# Tuning a nanobody's loops against a FlgD/Vpr Ig-like domain

The starting design is a 126-residue nanobody that rests all three CDR loops on a bacterial FlgD/Vpr Ig-like domain-containing protein.

Target: MKNYPNPFNPSTTISYTLPEASTVRLTIYNILGQQVRTLINNRQAAGIHAVQWDGHDDAGRSVASGLYFYRLTAGEFTQTQKMLLLK

Starting nanobody: QVQLVESGGGLVQAGGSLRLSCAASGNILWIRGWGWYRQTPGSQRELVATIKYNPITGAGNTNYVDSVKGRFTISGDNAKNTVYLQMSSLKPEDTAVYYCNLKAILDDDIKLYDYWGQGTQVTVSS

In silico complex, binder last:
């Protein structure tokens, strides 16, 4: 799982591969551990997936420059990565 | 889980130098900062030095207790998950058990935790 570009302004694409169909949750967090945005919360087929984050929170507000974490959960599989937003 | 292992302590003459190391094991997603603390029997653990990293620039900002300023230097090598304390012009009053501290987020939980080493003895003889 990776995002590109990184650093980004204000958009980045998160790419991942599912080996089998799964219920997927993809959530963005700040360095305080607070949820910023839920990008995916549904069932997805096996294969390659890509989703864009536009640098906005769940309320539609632009977030500040900083370090963010994105966490993918697919069934029991969990992976977390960091990304840097530079406006 | 993270385990911190200090090394480099020992016996040294007053005026001498030691370099402490602390290596962290585990899958660390982000290091907020490191600290060195020391403790003598019957006293509370005292801050010696900290380094904290700017999450945007990655730059480290250091802080020292007055009694060690100009004599001790904290530095980090975050690519190796390691922190150092270079100790110079050592005095008998520097005798203590030295503990490293790590403030970090691991790859299995998006929460900032404090981690502590088991300590390494530094003894400065007069």

Residues are numbered sequentially along each chain, without an antibody numbering scheme. All structures here are models, so every effect on binding is a prediction rather than a measurement.

In CDR1, L29 lies against target F69, T80 and Q81, and W30 against target I31, L67 and F69. In CDR2, P55 meets target L67 and I56 meets target G66. CDR3 places I105 on target F69 and I110 on target Y29, F69, R71 and T80, while the backbone of D107 hydrogen-bonds to target T80. Changes are written for the nanobody, and each mutant is built on and compared with the running best, initially this design.

## The patch around target F69

The first mutant combines W30→F with D109→A. The tryptophan covers target I31, L67 and F69, while the aspartate only grazes target R71. The mutant ranks far worse. It yields no reliable pose, so there are no new contacts to interpret.

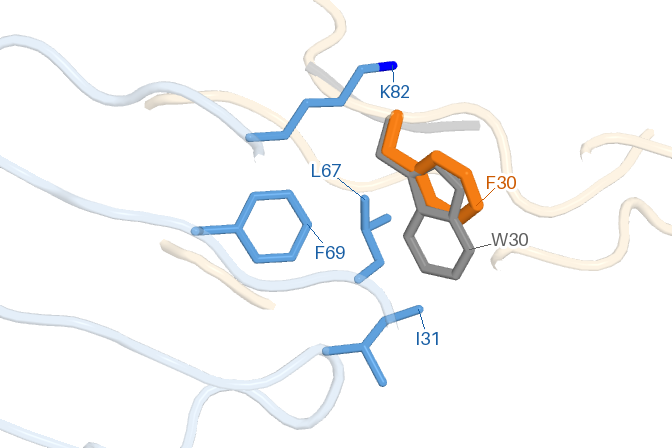
W30→F beside target I31, L67, F69 and K82, with the old side chain gray, the new one orange and target residues blue. Throughout, dashed lines are the polar contacts of just the one model drawn; the text follows the consensus of the predictions, so the two can differ.

W30→F returns at the same hydrophobic patch, now with D109→V next to target R71. This mutant is expected to be a weaker binder. F30 keeps the tryptophan's three partners, and V109 still only brushes R71. Valine is evidently tolerated better than alanine here, though the contacts do not say why.

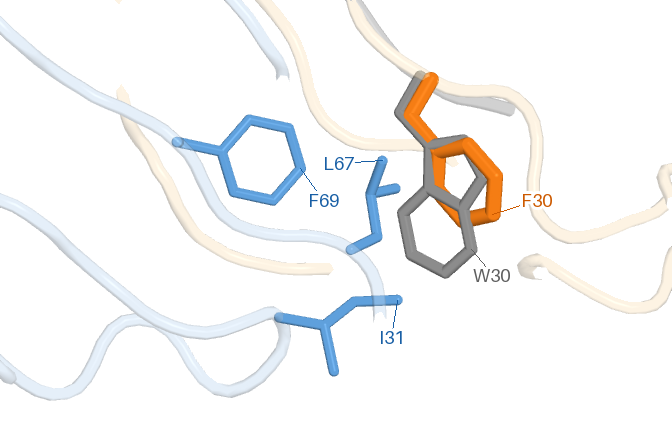
W30→F with target I31, L67 and F69.

W30→M and D109→Y put a flexible chain on that patch and a ring near target R71. The calculation strongly disfavors the pair. No dependable pose emerges, and either change could be responsible.

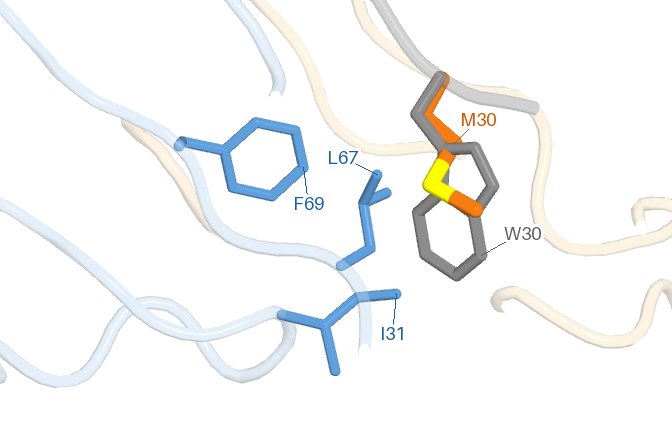
W30→M with target I31, L67 and F69.

L29→R replaces the leucine on target F69, T80 and Q81, and P55→H the proline on target L67. The result ranks far worse. The model cannot place the nanobody with confidence; a charge may sit poorly against F69, but the two changes are not separated.

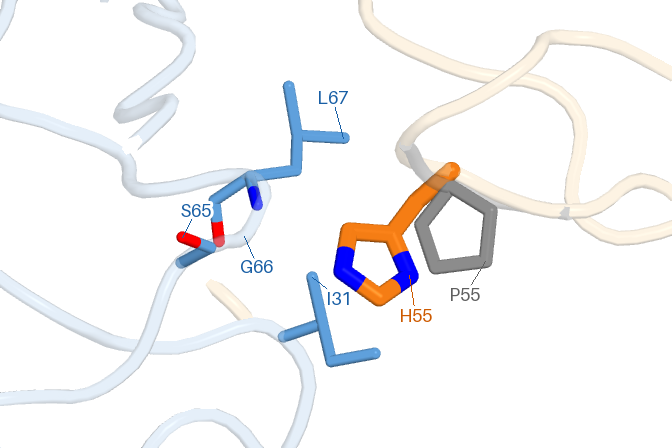
P55→H, overlaid on the earlier design's pose, with target I31, S65, G66 and L67.

L29→M and I110→V alter two residues that share target F69 and T80, with I110 also reaching target Y29 and R71. The modelled interface deteriorates. M29 adds target K82 and nanobody I105 gains target I31, but V110 retains only Y29. The shorter side chain probably gives up more packing than is gained elsewhere.

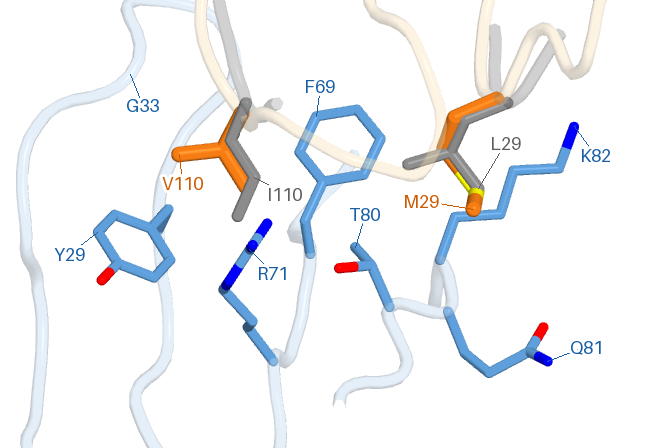
I110→V and L29→M with target Y29, G33, F69, R71, T80, Q81 and K82.

L29→Y and W30→L swap the order of aliphatic and aromatic side chains over target F69. This is predicted to destabilize the complex greatly. No trustworthy pose forms, which suggests that being hydrophobic is not enough and shape matters too.

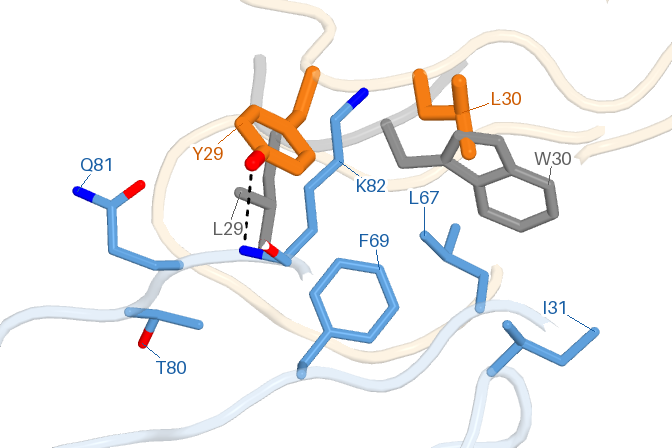
L29→Y and W30→L with target I31, L67, F69, T80, Q81 and K82.

## Around target I31 and L67, and the CDR3 edge

R32→H changes a CDR1 arginine with no steady target contact, and P55→E changes the proline on target L67. The mutant ranks better and becomes the running best. H32 packs against target I31 and hydrogen-bonds to its backbone. E55 lies along target I31, G66 and L67 and hydrogen-bonds to the L67 backbone.

Both side chains satisfy main-chain groups beside hydrophobic surface, which plausibly outweighs the losses: nanobody L29 leaves target Q81, I110 leaves target F69, and D107 drops its bond to target T80. Nanobody I105 also picks up target I31.

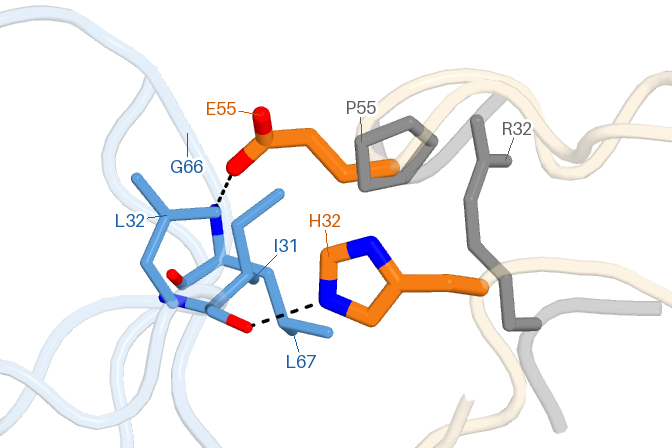
P55→E and R32→H with target I31, L32, G66 and L67.

Next come I105→V and D107→L. I105 rests on target I31 and F69, and the D107 backbone now bonds to target R71. The calculation favors this mutant, and both changes are carried forward. L107 keeps the backbone bond and packs on target T80, which nanobody I110 releases, while V105 barely reaches its former partners. Leucine may cover the threonine's methyl group better than aspartate can, though the credit belongs to the pair.

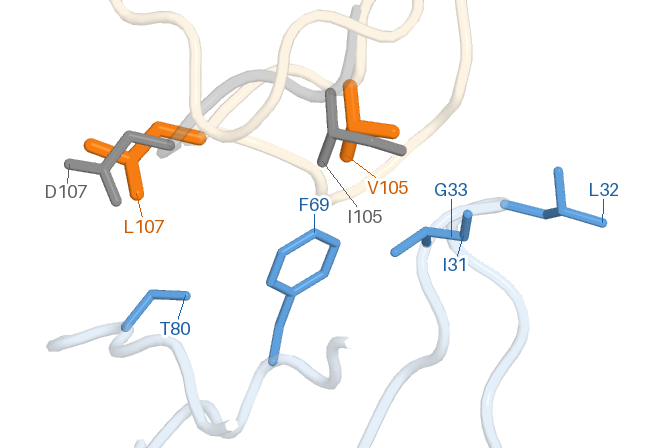
I105→V and D107→L with target I31, L32, G33, F69 and T80.

H32→K replaces the histidine bonded to target I31, and V105→I enlarges the valine that skims target I31 and F69. A much weaker binder is expected. I105 regains its packing, but K32 finds no steady partner and nanobody L107 loses target T80. Lysine fails to engage just as arginine did, suggesting that long, flexible cations suit this position poorly.

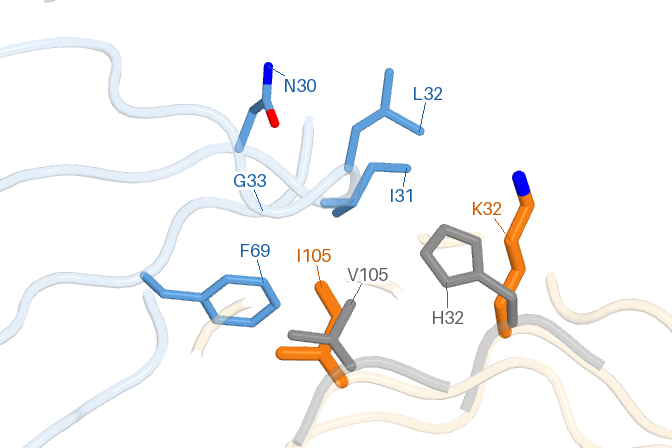
V105→I and H32→K with target N30, I31, L32, G33 and F69.

E55→V removes the glutamate bonded to the target L67 backbone, and I56→L reshapes the residue now on target G66 and L86. The modelled interface deteriorates sharply. V55 still touches target I31 and L67 but has no polar group to bond with, and L56 touches only target S65. Nanobody L29 also loses a backbone bond to target K82. A new main-chain bond between nanobody L112 and target L32 apparently cannot compensate.

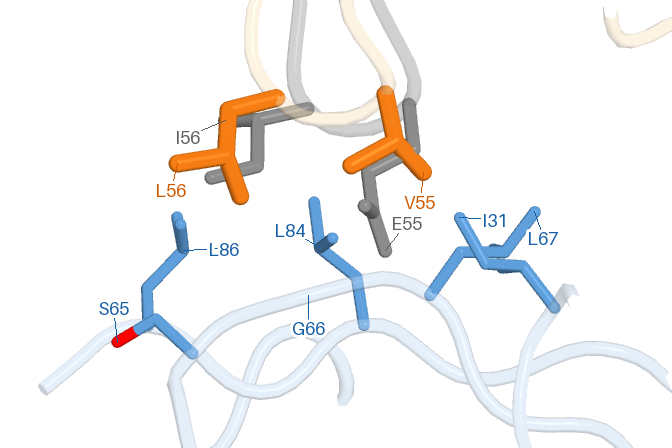
E55→V and I56→L with target I31, S65, G66, L67, L84 and L86.

## CDR1 and the CDR3 contacts with target R71 and L32

W30→Y changes the ring that now touches only target L67 and F69, and D108→E lengthens a residue whose backbone bonds to target R71. The pair is predicted to stabilize the complex, giving a new running best. Y30 reaches target I31 as well as L67 and F69, and E108 keeps the backbone bond. Tyrosine may fit the patch better in this setting, although the earlier phenylalanine mutants show that a smaller ring is no guarantee.

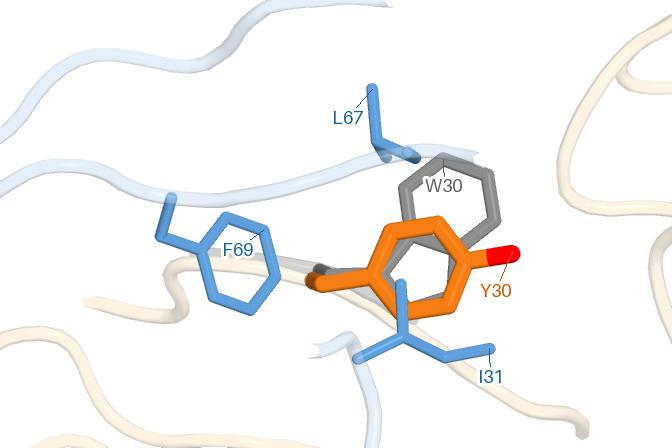
W30→Y with target I31, L67 and F69.

L29→S shrinks a residue lying on target F69, T80 and K82, and L112→F enlarges one on target L32. This mutant ranks far worse. S29 keeps its backbone bond to K82 but packs only on F69, while F112 stays on L32. Nanobody L107 and I110 both lose their hold on target R71, so the cost seems to spread across the interface.

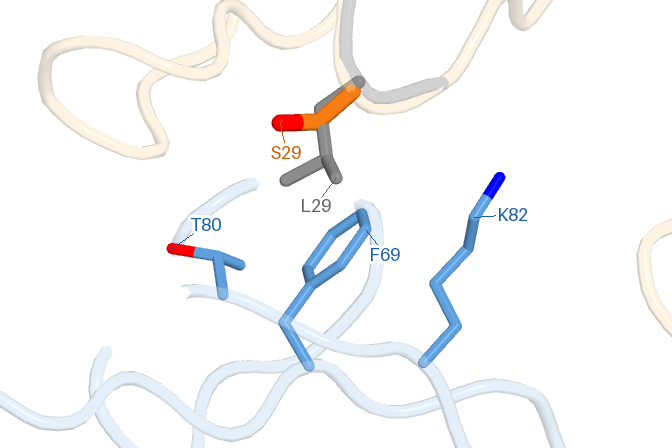
L29→S with target F69, T80 and K82.

H32→Y and L112→Q change the residues on target I31 and L32, respectively. The calculation strongly disfavors them. Both keep their contacts, including the bond to the I31 backbone, but nanobody Y30 loses I31. The larger ring may displace it, and polar glutamine may be a poor partner for leucine.

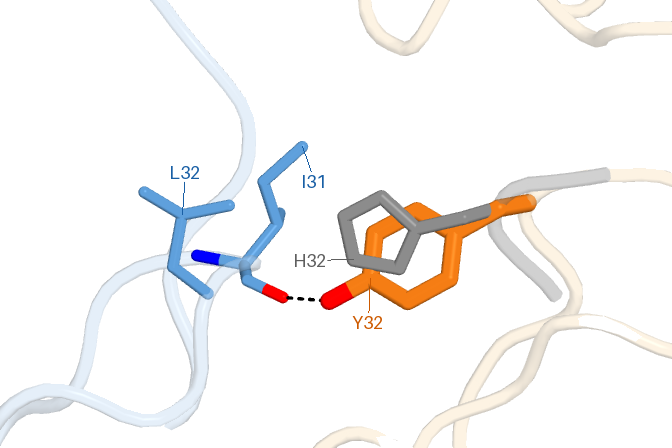
H32→Y with target I31 and L32.

E108→D and D109→E exchange two acids, one bonded through its backbone to target R71 and the other grazing it. The predicted binding is weaker. Both interactions persist and nanobody I110 gains target G33, so the contacts do not explain the drop.

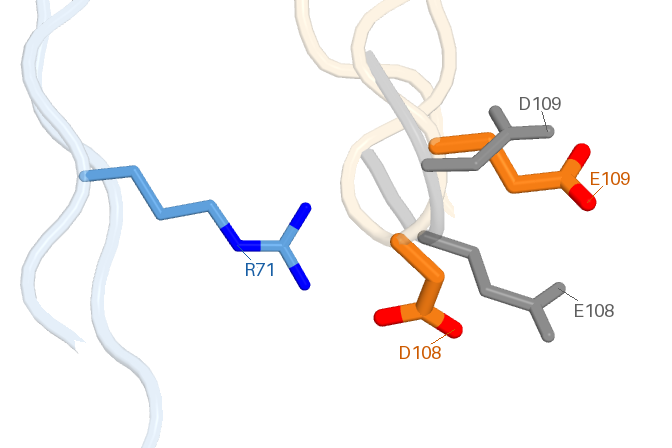
E108→D and D109→E with target R71.

E108→W replaces the acid beside target R71, and L112→V shortens the leucine on target L32. A large destabilization is predicted. The backbone bond and the packing both survive, leaving the cause unclear, though losing a negative charge near arginine could contribute.

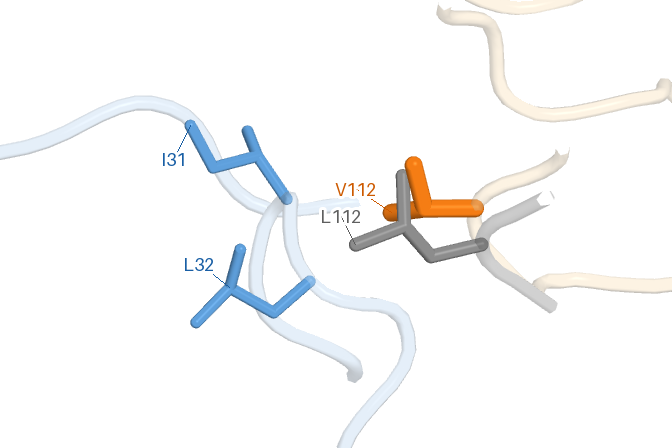
L112→V with target I31 and L32.

L29→Y alters the leucine on target F69, T80 and K82, and L107→D the one that packs on target T80 and bonds to R71. The mutant ranks far worse. Y29 adds target Q81 and hydrogen-bonds to the backbones of T80, Q81 and K82, yet D107 loses both its packing and its bond. Extra hydrogen bonds in one loop apparently need not repay a lost anchor in another.

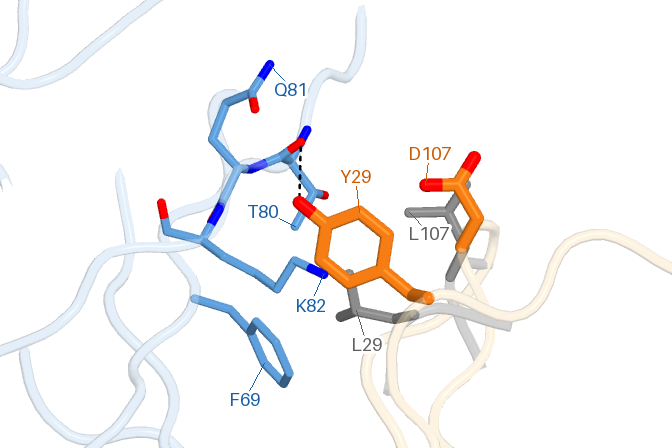
L29→Y and L107→D with target F69, T80, Q81 and K82.

## What the target wants

The overall best design carries W30→Y, R32→H, P55→E, I105→V, D107→L and D108→E. It ranks far better than the start, and its interface is modelled with confidence.

Final nanobody: QVQLVESGGGLVQAGGSLRLSCAASGNILYIHGWGWYRQTPGSQRELVATIKYNEITGAGNTNYVDSVKGRFTISGDNAKNTVYLQMSSLKPEDTAVYYCNLKAVLLEDIKLYDYWGQGTQVTVSS

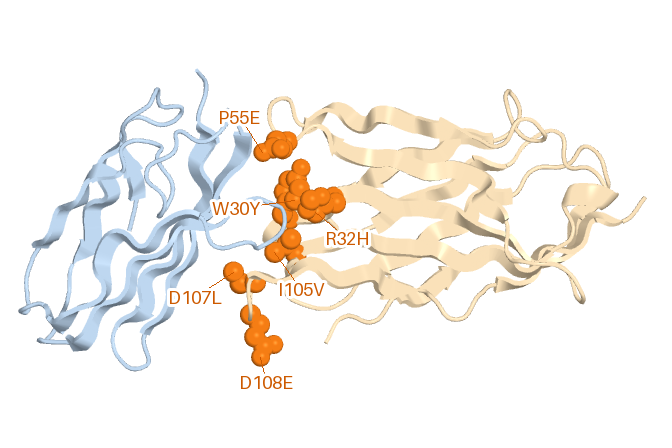
The whole final complex, with the target pale blue, the nanobody pale orange and side chains that differ from the start as orange spheres.

Because changes came in pairs, each preference is an inference. The predictions favor covering target I31, L67 and F69 with tyrosine at nanobody position 30, beside a leucine at 29 that spans target F69, T80 and K82. They also favor polar side chains that pack while bonding to the target's main chain: histidine at 32 for target I31, and glutamate at 55 for target L67.

Around this core, the favored nanobody has I56 on target S65 and L86, L107 on target T80, I110 on target Y29 and R71, and L112 on target L32. The backbones of L107 and E108 hold target R71.

The predictions argue against long cations at 32, non-aromatic residues at 30, losing the hydrogen bond at 55 and shortening I110. Every mutant that replaces nanobody L29, D109 or L112 also ranks worse, even when its contacts look preserved.